Variants of a minibinder against inositol monophosphatase

The target was inositol monophosphatase from Enterobacteriaceae.

Target sequence: MIDAHDFTRWVRTQDTRLAPILQGLFDLYIRGRDNRARTTKPENADTLYFTVDDCYRVDFTPHGLALHCLTPHGESLLAYYDSPVSVFAAMLAHRTAGGCASLSEYTAEFNRLSAIFSQEWQRVTGYQP

Starting binder sequence: SPLTLTDLEEIASEAVKNGLSKSEAVQKAVRQFKKHNPEFANDEEVEEFLRSILRFYLKFVPN

Backbone model:
């Protein structure tokens, strides 16, 4: 689990003039994390959901978009988010928690995951961008 | 002062509301960033990063 100190340290290894933008992405992740423990996940619901890269699952729930990490031990709820942008920002922050070598590497991972996310979101919701 | 993610998103969103295409809205927001941060004017790495964020954001803005 990424905390604010780990992310802030990572941001400081990047060009500091980009810090406000990178911090904005992290702030979206933190807001979702604060809501994490509010509800019991429905176990047998016909929940609308999608997966990203076989590593993440997003469930549409009455409490928001539930982000799960898929591990060998099962799925683990990370937090609830209120928008596709915020849940994606959280997913990216989790994926890059080990750090990136450069802004170009971060951007490449952003683009790869966002393409999958957008395609799955469109498939599930019917939304045409 | 530096532009925040919210500032860039607002610039792009307003451009779409004013009739620009999503591609034109991204270009407008990137130009505003470069205006406020001229040291990045020719930084291709930063430009691609900003375009990636803005393109993703605008997918979820009605047009």
């Amino acid at each position: 689990m990424i905390d604010a100190h780990d992310f802030t340290r990572w941001v400081r290894t990047q060009d500091t003039r980009l810090a406000p933008i990178l911090q904005g992405l992290f702030d979206l992740y933190i807001r979702g994390r604060d809501n994490r423990a509010r509800t019991t996940k429905p176990e047998n619901a016909d929940t609308l959901y999608f997966t990203v890269d076989d590593c993440y699952r997003v469930d549409f729930t009455p409490h928001g978009l539930a982000l799960h990490c898929l591990t060998p031990h099962g799925e683990s709820l990370l937090a609830y988010y209120d928008s596709p942008v915020s849940v994606f920002a959280a997913m990216l922050a989790h994926r890059t928690a080990g750090g990136c070598a450069s802004l170009s590497e971060y951007t490449a991972e952003f683009n790869r995951l966002s393409a999958i996310f957008s395609q799955e979101w469109q498939r599930v919701t019917g939304y045409q961008p | 002062s530096p532009l925040t993610l919210t500032d860039l998103e607002e610039i792009a969103s307003e451009a779409v509301k004013n009739g620009l295409s999503k591609s034109e809205a991204v270009q407008k927001a990137v130009r505003q960033f470069k205006k406020h941060n001229p040291e990045f004017a020719n930084d291709e790495e930063v430009e691609e990063f900003l375009r990636s964020i803005l393109r993703f954001y605008l997918k979820f803005v009605p047009n």

All structures and binding effects described here were predicted by computation, and none was measured.

1. The first mutation, F40->N, put a small amide in a loop of the starting design, which served as the initial template. The phenylalanine had rested against target D15 and R17. Relative to the template, the predicted binding outcome was a loss. N40 kept only the R17 contact, and although binder D43 and E45 formed salt bridges with that arginine, contacts disappeared elsewhere, including a hydrogen bond from E45 to the backbone of target S104. These mixed changes offered no single explanation, and F40 was retained.

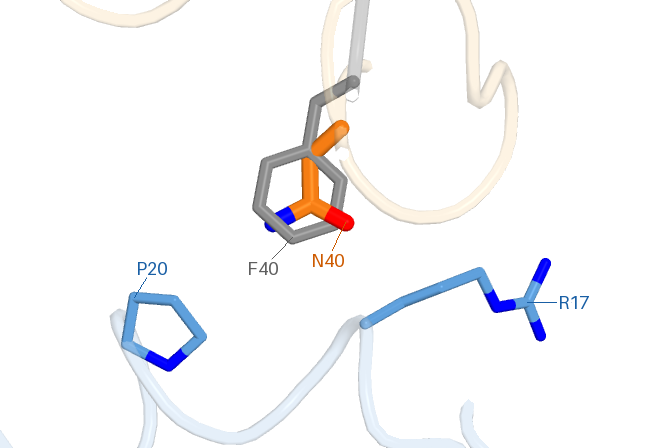
F40->N near target R17 and P20, with the earlier binder superposed on the new pose, the old side chain in gray, the new one in orange and target residues in blue. In every panel, a dashed line is a polar contact in that particular model; a bond that most other predictions lack is treated as absent in the text.

2. In the binder's first helix, L8->I moved the branch point of a side chain that lay against target I21. Modelled binding was likely equal to that of the template. I8 made no steady contact with the target, and binder P2 parted from target P20, suggesting that neither contact had contributed much. The template stayed as it was.

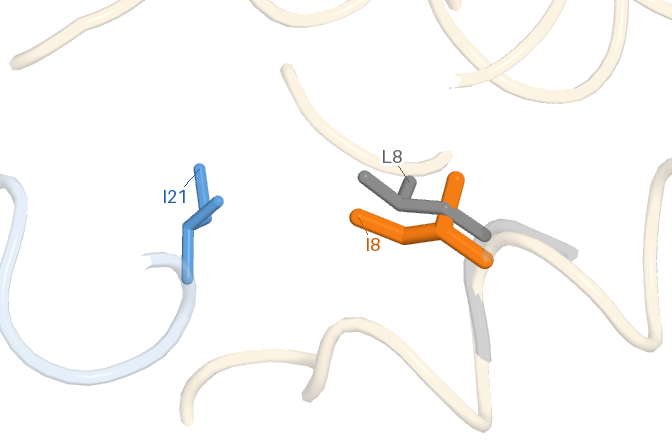
L8->I, shown with target I21.

3. R55->Y, in the third helix, substituted an aromatic ring for a charged side chain that only grazed target N111. Judged against the template, it conferred no appreciable change in predicted binding and was not kept. Y55 found no stable partner, probably because the position lay at the margin of the interface, although binder E48 gained a contact with target T107.

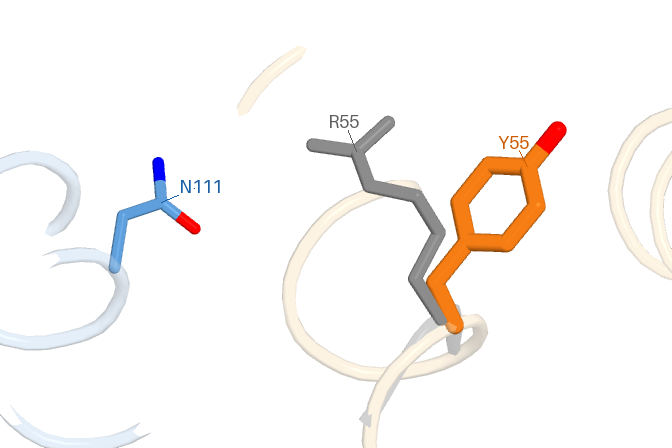
R55->Y, shown with target N111.

4. The next step, E45->W, altered a third-helix glutamate that had touched target L103 and S104 and hydrogen-bonded to both the side chain and the backbone of the serine. In the prediction, the variant performed far worse than the template and was set aside. It could not be placed reliably on the target. A bulky indole cannot accept hydrogen bonds as a carboxylate does, and it may also have crowded the site.

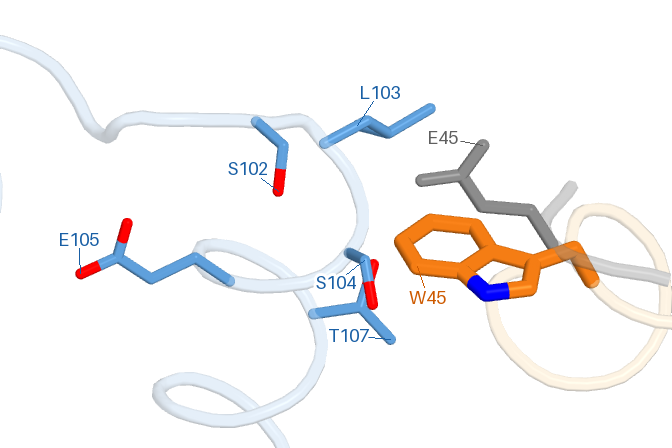
E45->W, shown with target S102, L103, S104, E105 and T107.

5. F49->L exchanged a ring in the third helix for a smaller aliphatic group. The phenylalanine had sat among target I21, L22, L103 and Y106. According to the prediction, the mutation made the binder better at holding the target, and this variant became the template. L49 traded target L22 for T107, while binder D43 gained a salt bridge with target R17 and binder E48 met target T107. Leucine may have fitted this hydrophobic pocket more comfortably, allowing its neighbours to settle despite a few lost contacts elsewhere.

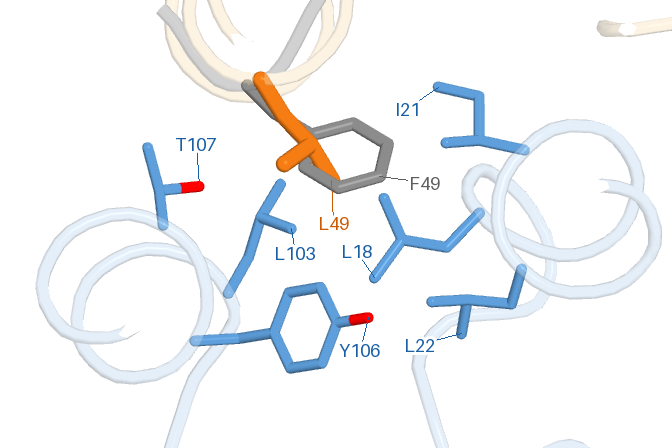
F49->L, shown with target L18, I21, L22, L103, Y106 and T107.

6. F40->S placed a small hydroxyl-bearing residue in the binder loop, where the phenylalanine now leaned only on target R17. With the template as the point of comparison, the computed outcome was a gain in binding, and S40 was carried forward with L49. The serine hydrogen-bonded to the backbone of R17. Asparagine had formed no such bond, so the benefit plausibly came from this particular geometry more than from polarity alone, although the two were tried on different templates.

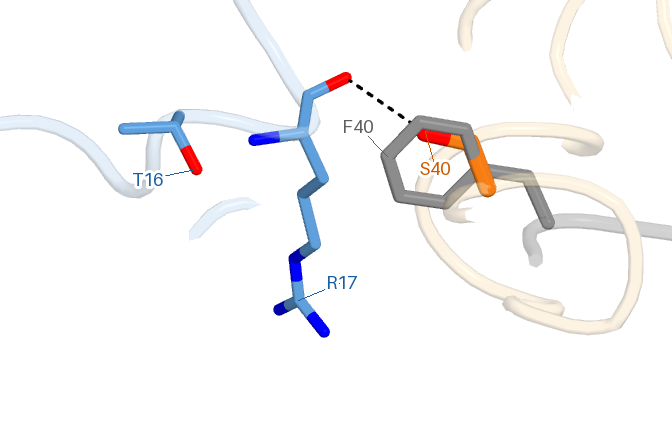
F40->S, shown with target T16 and R17.

7. In the first helix, L5->H replaced a leucine that lay across target G24 and L25. Predicted binding was likely far worse than that of the template, which kept its leucine. H5 touched the same residues, while binder E45 lost its hydrogen bond to target S104 and binder L49 reached target F110. A polar imidazole was probably a poor match for this nonpolar patch, where it would shed water without gaining a hydrogen bond.

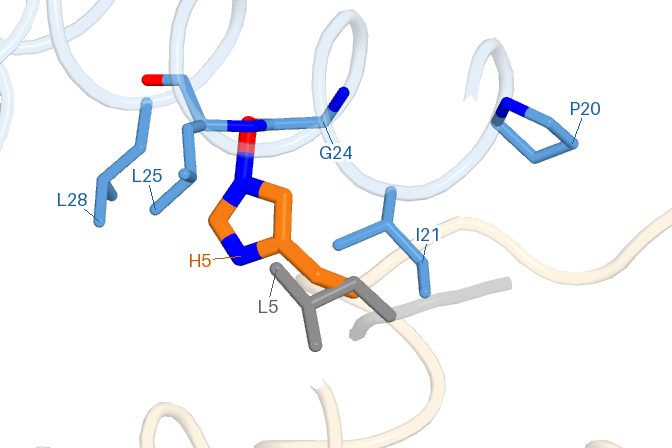
L5->H, shown with target P20, I21, G24, L25 and L28.

8. E48->F introduced a hydrophobic ring into the third helix, where the glutamate had only brushed target T107. Judged against the template, it conferred diminished binding in the model and was dropped. F48 did settle against T107, so the contacts did not explain the loss. One possibility is that this spot remained partly exposed to water and better suited a charged group.

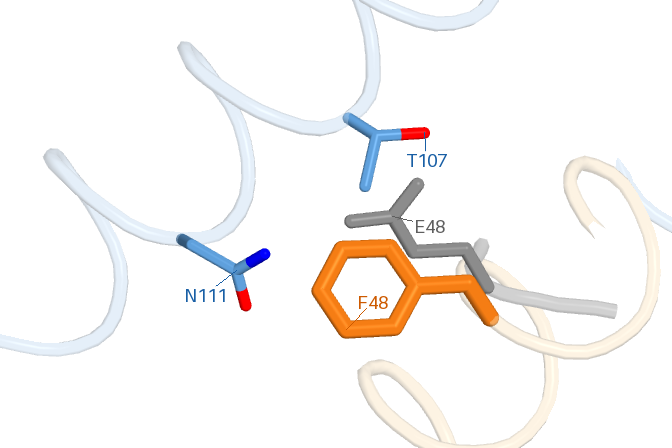
E48->F, shown with target T107 and N111.

9. L49->Y placed a phenol ring at the third-helix position that contacted target I21, Y106 and T107. The variant was predicted to perform far worse than the template and was not adopted. No dependable bound arrangement emerged. Since phenylalanine had been accommodated here, the added hydroxyl may have made the side chain too long or too polar for the pocket.

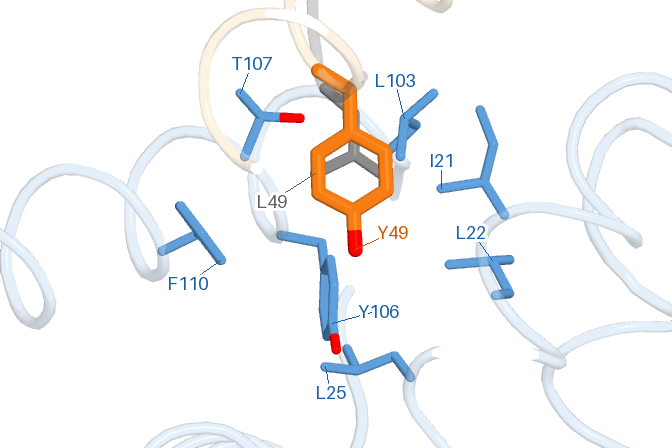
L49->Y, shown with target I21, L22, L25, L103, Y106, T107 and F110.

10. Farther along the same helix, F56->I removed a ring surrounded by target V85, F88, F110, S114 and F117. According to the prediction, this left the binder far worse than the template at holding the target, so F56 stayed. The variant's position on the target was too uncertain for contacts to be assigned. A shorter, beta-branched side chain presumably could neither fill this aromatic pocket nor reproduce its ring-to-ring packing.

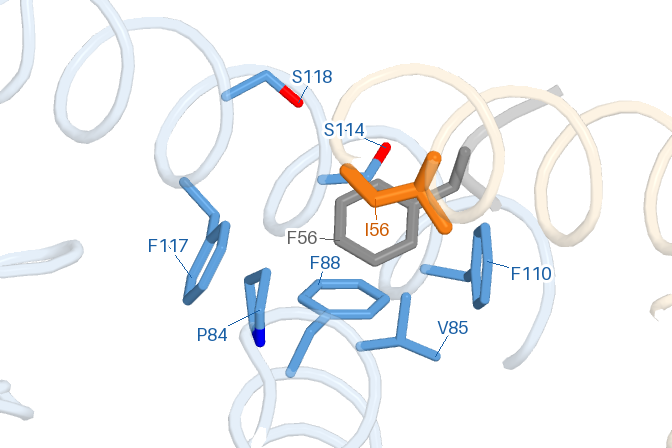
F56->I, shown with target residues including V85, F88, F110, S114 and F117.

11. L50->Q, also in the third helix, put an amide in place of a leucine that touched target I21. The predicted binding outcome relative to the template was a large loss, and the mutation was discarded. The modelling yielded no trustworthy complex. The leucine may have both covered I21 and supported the binder's own hydrophobic core, roles that glutamine would fill poorly.

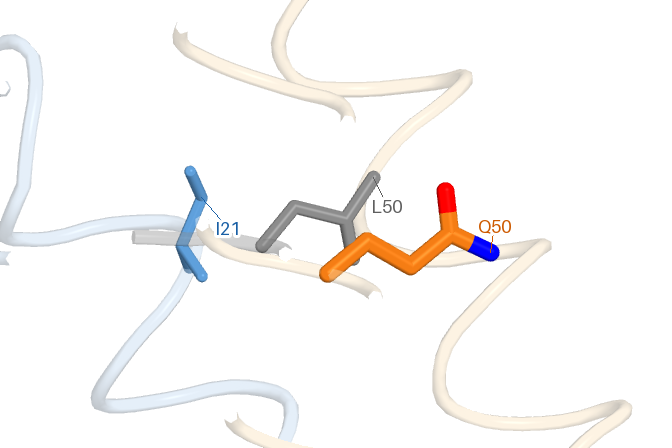
L50->Q, shown with target I21.

12. With L49->H, an imidazole replaced the third-helix leucine that sat against target I21, Y106 and T107. Computed binding was likely far worse than that of the template, and leucine was retained. H49 left I21, contacted target L103, Y106, T107 and F110, and hydrogen-bonded to T107. Meanwhile, binder S52 and K59 lost their hydrogen bonds to target N111 and S118, respectively, and binder F56 separated from target V85. The new bond apparently did not repay the burial of a polar ring and the disturbance along the helix.

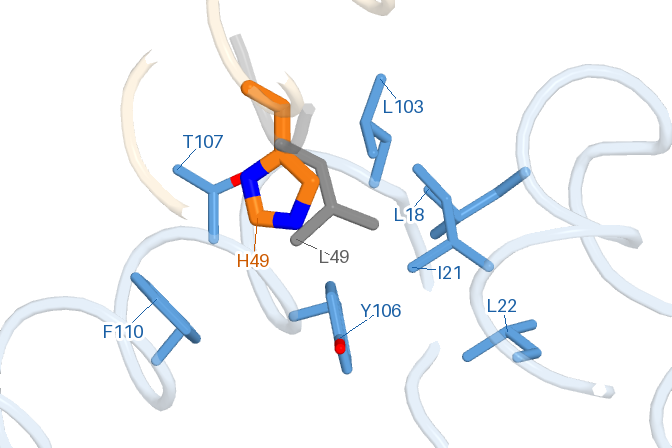
L49->H, shown with target L18, I21, L22, L103, Y106, T107 and F110.

13. Near the end of the third helix, F60->M substituted a flexible thioether for a ring that met target P84, F117 and W121. In the model, the variant performed on par with the template, which was left unchanged. M60 kept those partners and added target S118, while binder K59 lost its hydrogen bond to that serine and binder F56 lost target V85. Hydrophobic bulk seemed sufficient here, even without a ring.

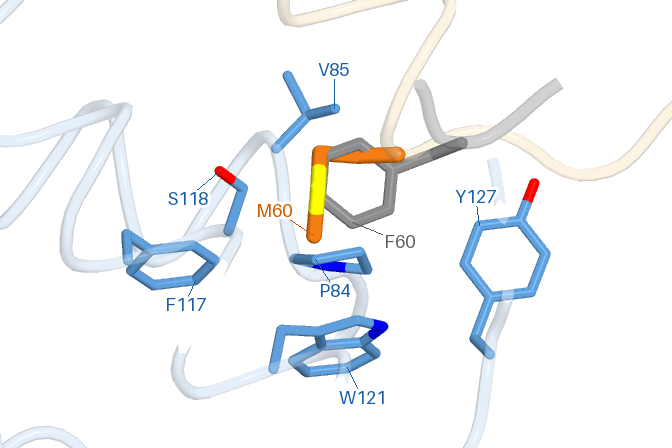
F60->M, shown with target P84, V85, F117, S118, W121 and Y127.

14. L49->P put a proline within the third helix, where leucine contacted target I21, Y106 and T107. By prediction, the binder became far worse than the template at holding the target, and the mutation was not kept. No reliable binding geometry was obtained. Proline lacks the backbone amide hydrogen needed for helical bonding, so it probably distorted the helix as well as underfilling the pocket.

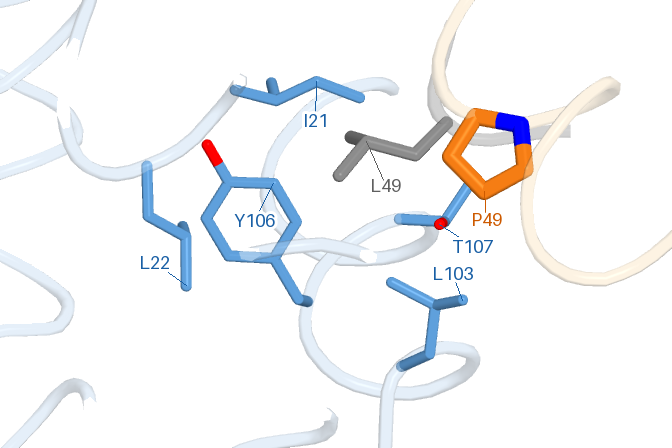
L49->P, shown with target I21, L22, L103, Y106 and T107.

15. K59->F replaced a lysine late in the third helix that had lain against target S118 and P129, hydrogen-bonding to S118 and, through its backbone, to target Y127. Compared with the template, the predicted binding outcome was a gain, and the variant became the new template. F59 gave up the bond to S118 but kept the other interactions and added packing against target Q122 and Y127, while binder F60 reached target V85. The ring likely covered this junction of helix and loop more fully than lysine had.

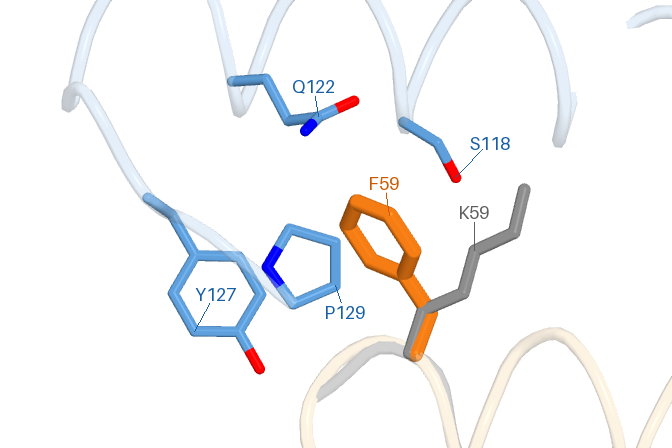
K59->F, shown with target S118, Q122, Y127 and P129.

16. In the second helix, K22->I replaced a lysine that made only glancing contact with target P129. Judged against the template, it conferred essentially no change in predicted binding and was not carried forward. I22 had no lasting target contact. Binder L3 and L8 met target I21 and binder T4 met target P20, but other interactions were lost, including the salt bridge from binder D43 to target R17. These shifts may have offset one another.

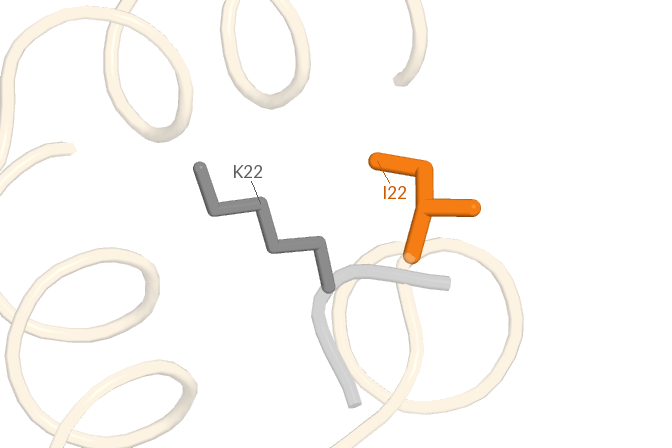
K22->I, with the earlier binder superposed on the new pose and no target residue near enough to be drawn.

The best design of the series was that of step 15, F40->S/F49->L/K59->F. Its predicted binding was far better than that of the starting design, and its interface was modelled with confidence.

Final binder sequence: SPLTLTDLEEIASEAVKNGLSKSEAVQKAVRQFKKHNPESANDEEVEELLRSILRFYLFFVPN

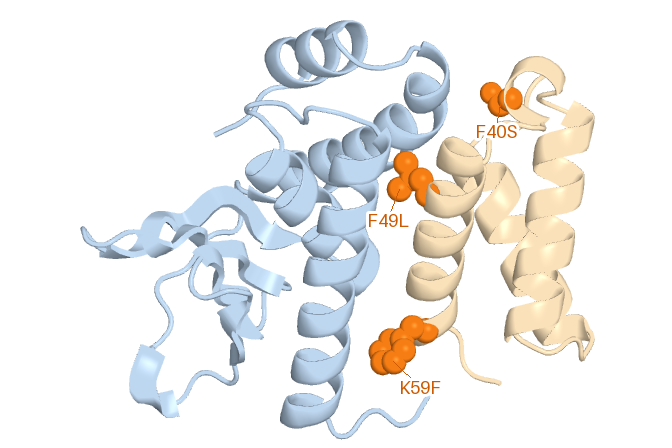
The whole final complex, with the target in pale blue, the binder in pale orange and the side chains of F40->S/F49->L/K59->F as orange spheres.

The predictions favored an interface carried mainly by the binder's third helix. They preferred leucine at position 49, beside target Y106 and T107, and phenylalanine at 56, among target F88, F110 and F117. Position 59 benefited from phenylalanine against target Q122, Y127 and P129, while 60 accepted either phenylalanine or methionine against target W121. Leucine was also favored at binder positions 5 and 50, near the target helix bearing I21 and L25. Around these hydrophobic contacts, the preferred polar groups on the binder were serine at 40, near target R17, and glutamate at 45, linking target R17 and S104.

The mutations tried at binder positions 8, 22 and 55 made little difference. The predictions disfavored polar replacements for the leucines at 5, 49 and 50, proline at 49, isoleucine at 56, asparagine at 40, and bulky aromatics in place of the glutamates at 45 and 48.